This lesson follows a small three-helix protein, 70 residues long, as it is changed a little at a time against one target: the reverse transcriptase zinc-binding domain-containing protein of the barnacle Amphibalanus amphitrite. The stretch used here may be only one domain of the full protein.

Target sequence: MVDARTTAFHPHPAPTPGHNDLSRWEACTLSQLRTGASPLTRDVVHRLGLAADATCPACGEPDSAAHLLTECPAYEAARRRRWGLDPSLGDVLGGPATLVVDYIRAVGRVDPPIDPPVPPSP

Starting binder sequence: SLVEMAKRIMEYILRYVLEESKSRLAINFAFFDIAFFVADNFSEKSRKELIPFLREVYERVLAELAAEQQ

A model of the two together, with the target as the first chain:
């Protein structure tokens, strides 16, 4: 039996101070958006088996980090205020990190869009 | 088996995060870290067993958190 320190499977450990969950959320969210692995987007949660489809909860188009950050018509005003007309994904993700996080909060995409559990079926 | 060991580890981790953080945000991060690990490291057959179990534990842990904070 290998002890817990030698087992390869550990999620991101909680910090010992416990005062900066928000800063951890910001850093994780940005890293995940940059790699296309953000659970704030429906394509990712669908891939994980936690959602029935990959459609944006705000507009119904296919959801992705690119859709969330540069395409969704429901969030166009919030994007325009921050980056102007038609920013590229590279402009958004290569720019100030705090601006991306502020946008995510402003449009309300702070909870992963997982489906509720399906009732048991015979 | 590897699937049964994975179940024990994921429950341990989520309960540990509940007890140490008392934070829904921290529990959510741990949940998705585990889900990604399962997606990257287990077959589709194993994922069909592991993901529903992970959801059950997650919902139990969130319910326990809510009960503790009332």

Before any change, the binder leans on the target mostly with its second helix. There, L25 and F29 rest on the target's W25, and F29 also reaches the target's C28. Further along, F31 meets L50, while F32 sits in a greasy patch formed by P39, V45, L48, L50, P112 and I114. A35 and F36 cover L48, with F36 also touching A37 and V44. At the edges, S23 hydrogen-bonds to D21, and R55 on the third helix bonds to the backbone of D115 and rests on P117. So the target offers an aromatic residue, a greasy patch and a loop rich in prolines, with charged residues nearby.

The structures and the effects on binding described here all come from a prediction model; they are sensible guesses, not laboratory measurements. At each step, ask what the old side chain does and what the new one can do in its place, then guess.

The first step is F29M. F29 lies on the second helix against the target's W25 and C28. Our calculations indicate that F29M favors complex formation with the target, so it becomes the current lead. M29 keeps both contacts and adds the target's R24. Methionine is greasy but more flexible than phenylalanine, which may let it follow this uneven surface better.

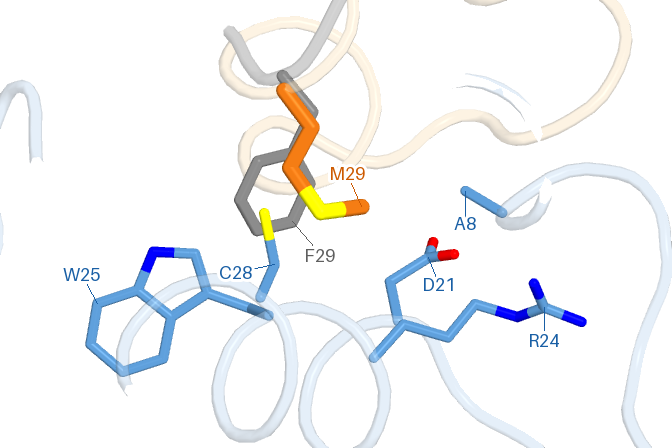
Close-up of F29M, with the old side chain in gray, the new one in orange and the target's A8, D21, R24, W25 and C28 in blue. Here and below, any dashes link polar atoms that lie close in one sampled model; the description keeps to bonds found in a majority of the models.

Next comes F32L, in the middle of the second helix. F32 fills the patch made by the target's P39, V45, L48, L50 and P112. By prediction, F32L seems to diminish affinity greatly, and the current lead stays. The model no longer places the binder with confidence, so there are no new contacts to read. Leucine is also greasy, but it is smaller and lacks the flat ring, so it probably fills this patch less well.

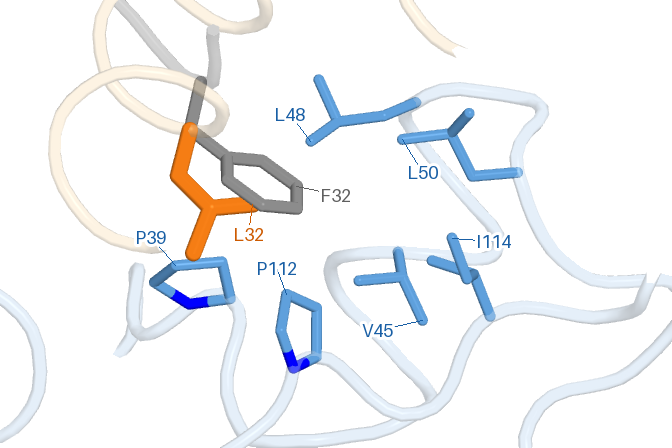
Close-up of F32L, with the target's P39, V45, L48, L50, P112 and I114.

The next step joins two changes, F31R/I51L. F31 on the second helix and I51 on the third both rest on the target's L50. The pair F31R/I51L in the binder is expected to lower affinity for the target by a large margin, and the current lead is kept. The predicted placement is too uncertain to give contacts. A charged arginine is a poor partner for greasy L50, which may be part of the problem, but the pair cannot tell us how much I51L matters.

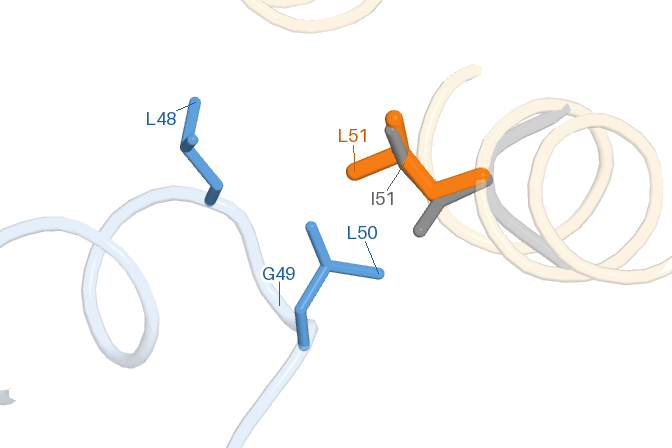
Close-up of I51L, the variant laid onto the earlier design's pose, with the target's L48, G49 and L50.

Now take L25Y/Y58D. L25, near the start of the second helix, touches the target's L22 and W25; Y58, on the third helix, covers I114. Our calculations indicate that L25Y/Y58D strongly disfavors complex formation with the target, and the lead does not change. Again the model settles on no reliable arrangement. Y58D puts a negative charge where a ring had covered a greasy isoleucine, a likely cost, though the share of each change stays unknown.

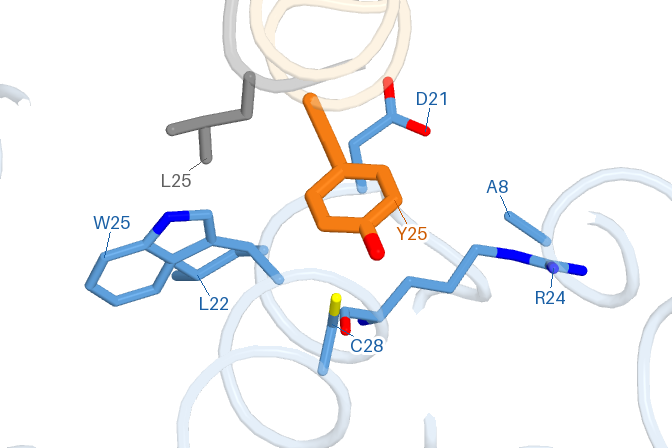
Close-up of L25Y, the variant laid onto the earlier design's pose, with the target's A8, D21, L22, R24, W25 and C28.

The same position returns in L25E/E59Q. L25 still touches the target's L22 and W25, while E59, on the third helix, has no lasting contact. By prediction, L25E/E59Q seems to enhance affinity, and the pair is carried forward. E25 stays against W25 and forms a salt bridge with the target's R105, while Q59 now rests on P117. The whole binder also shifts: N28 gains a hydrogen bond to D111, and F31 reaches P112 and I114. Opposite charges meeting at R105 may well help, but the two changes arrive together and cannot be ranked.

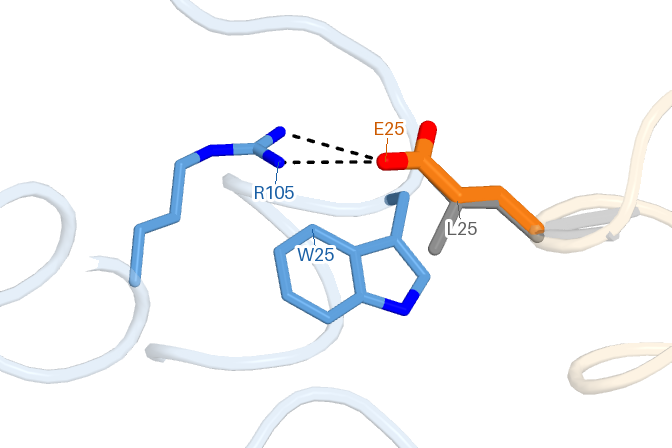
Close-up of L25E, the old binder laid onto the new pose, with the target's W25 and R105.

Next is F31L/D40Y. F31 now lies against the target's L50, P112 and I114, and D40, near the end of the second helix, only grazes D3. F31L/D40Y in the binder is expected to lower affinity for the target markedly, so the current lead remains. L31 keeps just a faint touch on P112, Y40 finds no steady partner, and the pose moves. The smaller, ringless leucine probably covers less of this greasy surface, though D40Y may also contribute.

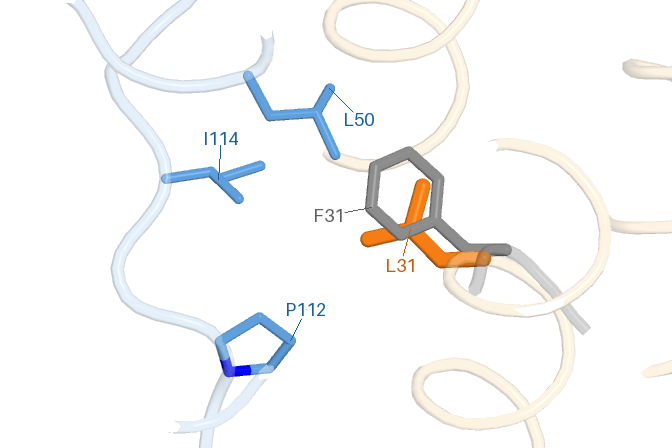
Close-up of F31L, with the target's L50, P112 and I114.

The third helix is the subject of R55Q/Q59L. R55 hydrogen-bonds to the backbone of the target's G49 and rests on P117, which Q59 also touches. Our calculations indicate that R55Q/Q59L disfavors complex formation with the target, and the lead is unchanged. Q55 now touches L50 and P117 and bonds to the backbone of D115, while L59 meets I114 and P117. That is no shorter a list than before, so the contacts do not explain the loss. The missing positive charge at 55 is one possibility.

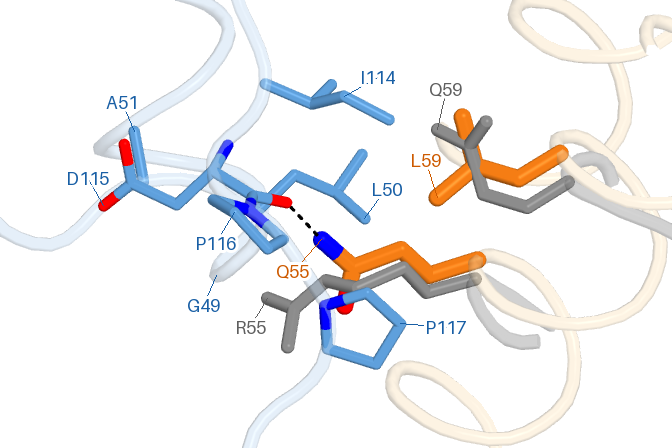
Close-up of R55Q and Q59L, with the target's G49, L50, A51, I114, D115, P116 and P117.

R55K changes that position alone, starting again from R55 with its bond to the backbone of G49 and its contact with P117. By prediction, R55K seems to enhance affinity greatly, and it becomes the current lead. K55 hydrogen-bonds to the backbone of both L50 and D115 and lies against L50. The pose shifts, and Q59 lets go of P117. Lysine keeps the positive charge on a slimmer end group, which may fit better between these loops.

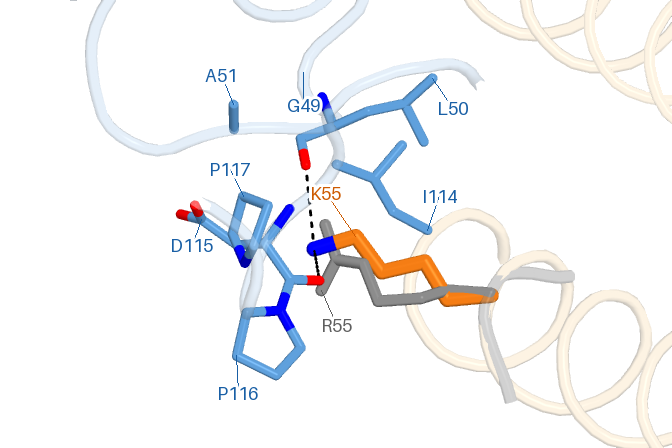
Close-up of R55K, with the target's G49, L50, A51, I114, D115, P116 and P117.

L14Y moves to the first helix, where L14 has no steady contact with the target. L14Y in the binder is expected to lower affinity for the target, and the current lead holds. Y14 has no steady contact either, so the interface offers no explanation. A bulkier, more polar side chain might disturb the binder itself, but nothing here shows that.

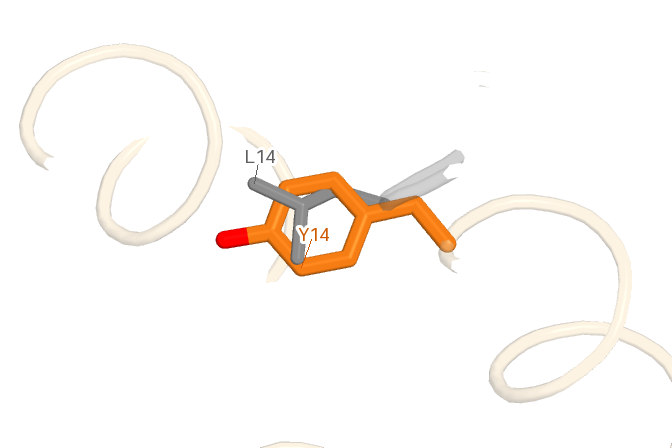
Close-up of L14Y, where no target residue is near enough to be drawn.

E25I returns to the second helix. E25 lies against the target's W25 and holds a salt bridge with R105. Our calculations indicate that E25I strongly disfavors complex formation with the target, and E25 stays in the lead. I25 still rests on W25, but it has no charge to offer R105. The pose also shifts, and K55 loses its bond to the backbone of L50. Since this change stands alone, it suggests that the negative charge is worth more here than extra grease.

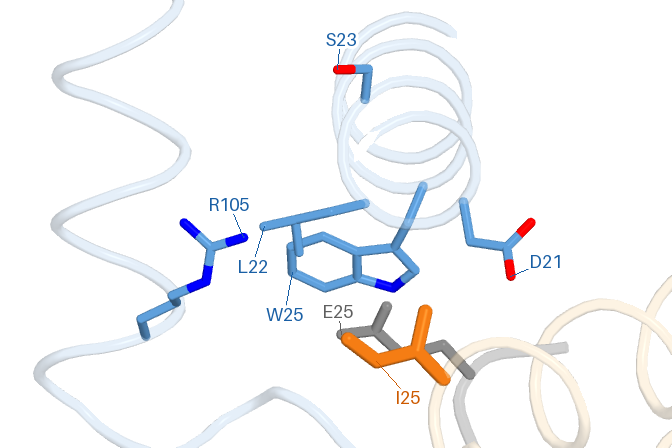
Close-up of E25I, with the target's D21, L22, S23, W25 and R105.

Now M29E. M29 sits against the target's R24 and W25. By prediction, M29E seems to diminish affinity severely, and the lead keeps M29. The complex is no longer placed with confidence. One might expect a glutamate to welcome R24, yet that possible attraction evidently does not rescue the model's view. Losing a greasy side chain beside W25 is the likelier cost.

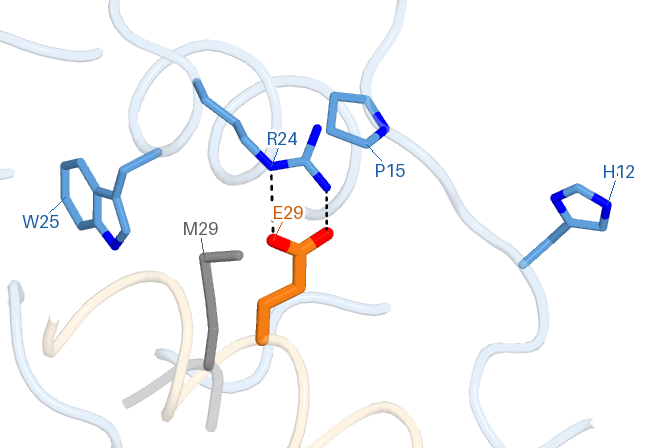
Close-up of M29E, with the target's H12, P15, R24 and W25.

R24K looks like a gentle change, since it preserves charge. The binder's R24 lies against the target's D111 and forms a salt bridge with it. R24K in the binder is expected to lower affinity for the target by a wide margin, so the lead keeps R24. K24 still makes the salt bridge, and F32 even gains contact with V45, L50 and P112. However, N28 loses its bond to D111, F31 leaves P112, and K55 loses the backbone of L50. Arginine's broader charged group may hold this arrangement better; charge alone is not enough.

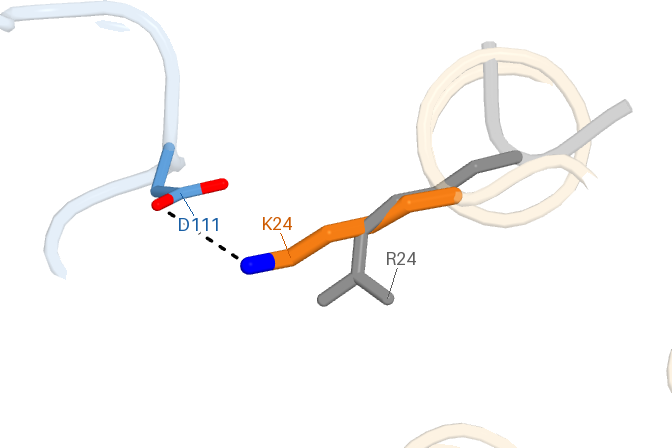
Close-up of R24K, with the target's D111.

F31W tests a larger ring. F31 touches the target's L50, P112 and I114. Our calculations indicate that F31W strongly disfavors complex formation with the target, and the current lead is kept. W31 touches the same three residues, and K55 and Y58 pick up D115 and P112, but K55 loses its bond to the backbone of L50. Tryptophan's extra bulk may crowd the neighbors, though the contacts alone hardly account for so large a drop.

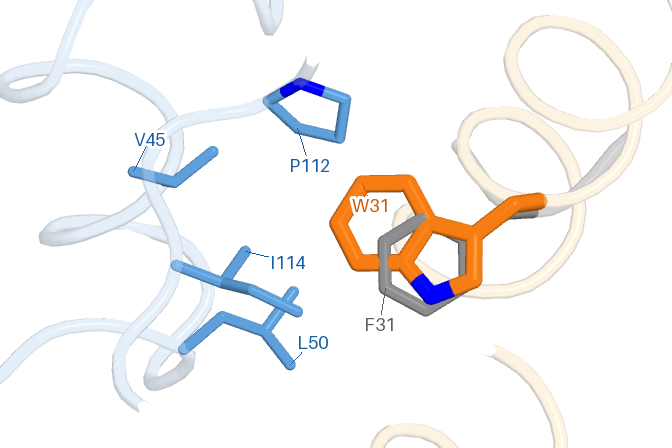
Close-up of F31W, with the target's V45, L50, P112 and I114.

D33F lies on the second helix, but D33 has no steady contact with the target. By prediction, D33F seems to diminish affinity, and the lead stands. F33 finds no steady contact either, though Y58 gains P112. The contacts give no clear reason; swapping a charge for an exposed greasy ring may simply suit the binder poorly.

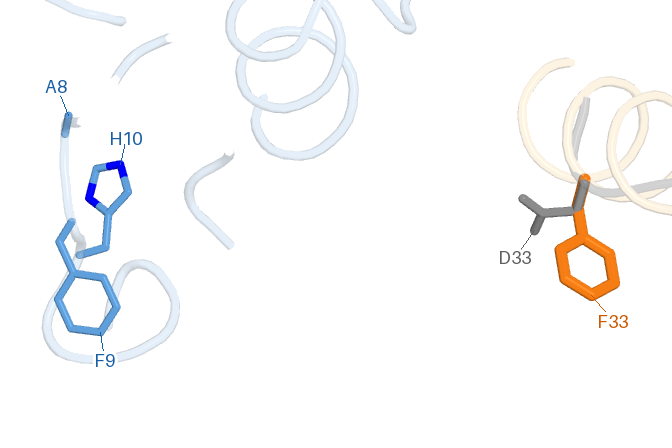
Close-up of D33F, with the target's A8, F9 and H10.

Next, M29R/I51V. M29 rests on the target's R24 and W25, and I51 on L50. M29R/I51V in the binder is expected to lower affinity for the target greatly, and neither change is kept. No dependable placement emerges. An arginine at 29 would put two positive charges near each other, its own and that of the target's R24, a plausible source of repulsion. I51V is not tested separately.

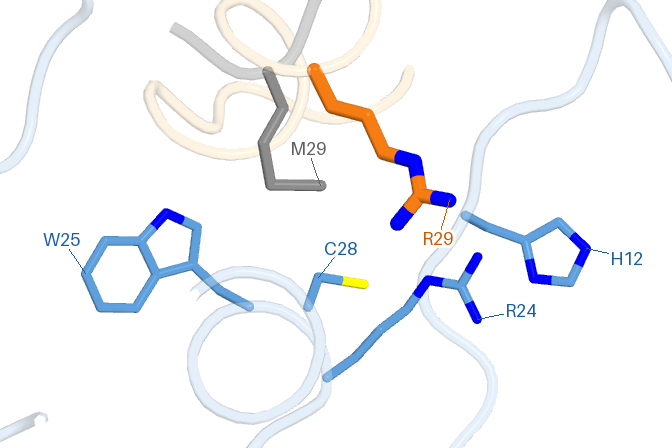
Close-up of M29R, with the target's H12, R24, W25 and C28.

M10R/K55Q pairs a first-helix residue without steady target contact, M10, with K55, which bonds to the backbone of the target's L50 and D115 and rests on L50. Our calculations indicate that M10R/K55Q strongly disfavors complex formation with the target, and the lead keeps both old residues. R10 still touches nothing steadily. Q55 keeps the D115 bond and meets L50 and P117, but gives up the bond to L50. The pose shifts, and N28 loses its bond to the backbone of V110. Losing the charge at 55 may matter, but M10R cannot be excluded.

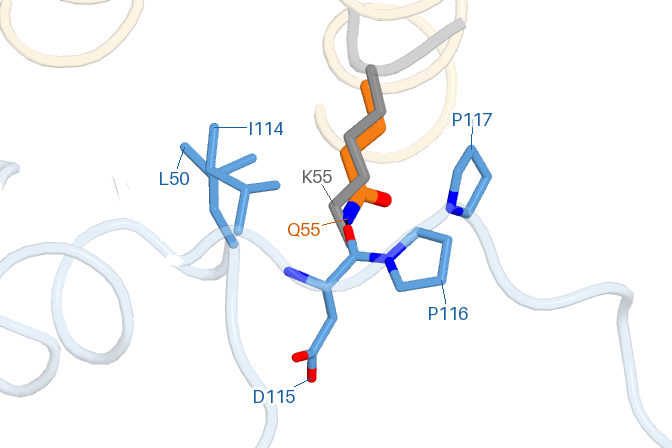
Close-up of K55Q, with the target's L50, I114, D115, P116 and P117.

F36Q/A39Y changes the far end of the second helix. F36 now only skims the target's L48, while A39 lies against it. By prediction, F36Q/A39Y seems to enhance affinity, and the pair joins the current lead. Q36 still skims L48 and Y39 still covers it, so the contacts change little. Tyrosine's larger ring may cover L48 more fully, but the pair does not show which change helps.

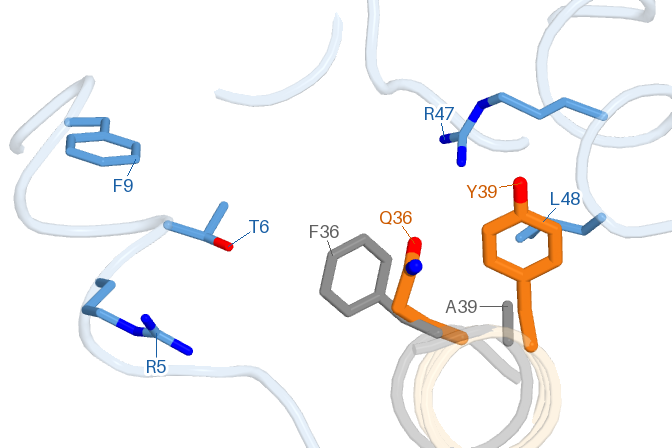
Close-up of A39Y and F36Q, with the target's R5, T6, F9, R47 and L48.

R24Q/F31Y returns to two familiar positions: R24 with its salt bridge to the target's D111, and F31 against L50, P112 and I114. R24Q/F31Y in the binder is expected to lower affinity for the target drastically, and the lead is retained. The model gives no firm placement. Glutamine has no charge to pair with D111, and tyrosine brings a polar group to a greasy patch; either could hurt, and the pair leaves them tangled.

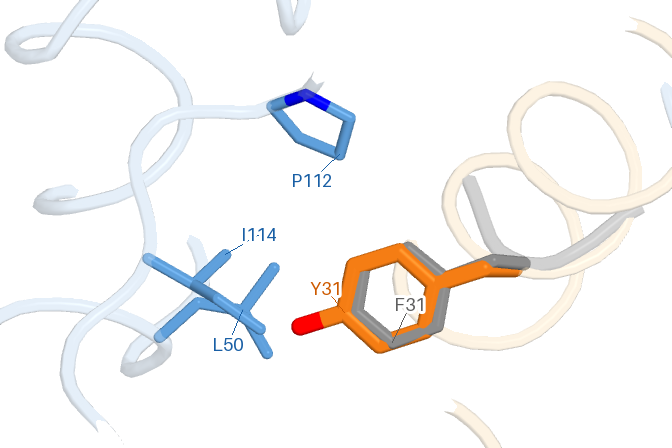
Close-up of F31Y, the variant laid onto the earlier design's pose, with the target's L50, P112 and I114.

The overall best is therefore the design that carries F29M, L25E/E59Q, R55K and F36Q/A39Y, and it is predicted to bind far better than the starting binder.

Final binder sequence: SLVEMAKRIMEYILRYVLEESKSREAINMAFFDIAQFVYDNFSEKSRKELIPFLKEVYQRVLAELAAEQQ

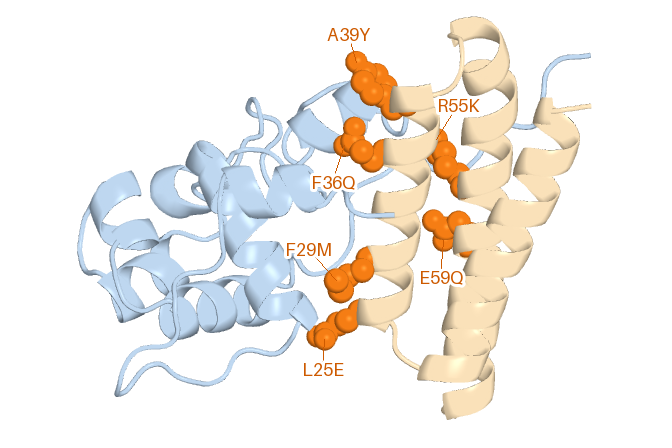
The whole final complex, with the target in pale blue, the binder in pale orange and the side chains that differ from the start as orange spheres.

What does this target want from a binder? The predictions favor a second helix that is greasy in the middle and charged at chosen points. Positions 31 and 32 want phenylalanine, facing L50, P112 and I114 on one side and P39, V44 and L48 on the other. Leucine at 32 and tryptophan at 31 each fail alone; at 31, arginine, leucine and tyrosine fail only in pairs. Position 29 wants a flexible, greasy methionine beside W25: phenylalanine is less favored, glutamate fails alone, and arginine fails in a pair.

The charges need the right shape as well as the right sign. Position 24 wants arginine for D111, since lysine does far worse even with its salt bridge intact. Position 25 favors glutamate, which meets both W25 and R105. Position 55 favors lysine, bonding to the backbone of L50 and D115; arginine is clearly weaker, and glutamine appears only in losing pairs.

Other advice is softer. Tyrosine at 39 with glutamine at 36 is favored as a pair, and glutamine at 59 arrives with E25. Isoleucine at 51 and tyrosine at 58 are best left alone, though their replacements are never tested singly. Finally, avoid casual changes away from the interface: L14Y and D33F are both predicted to weaken binding without touching the target.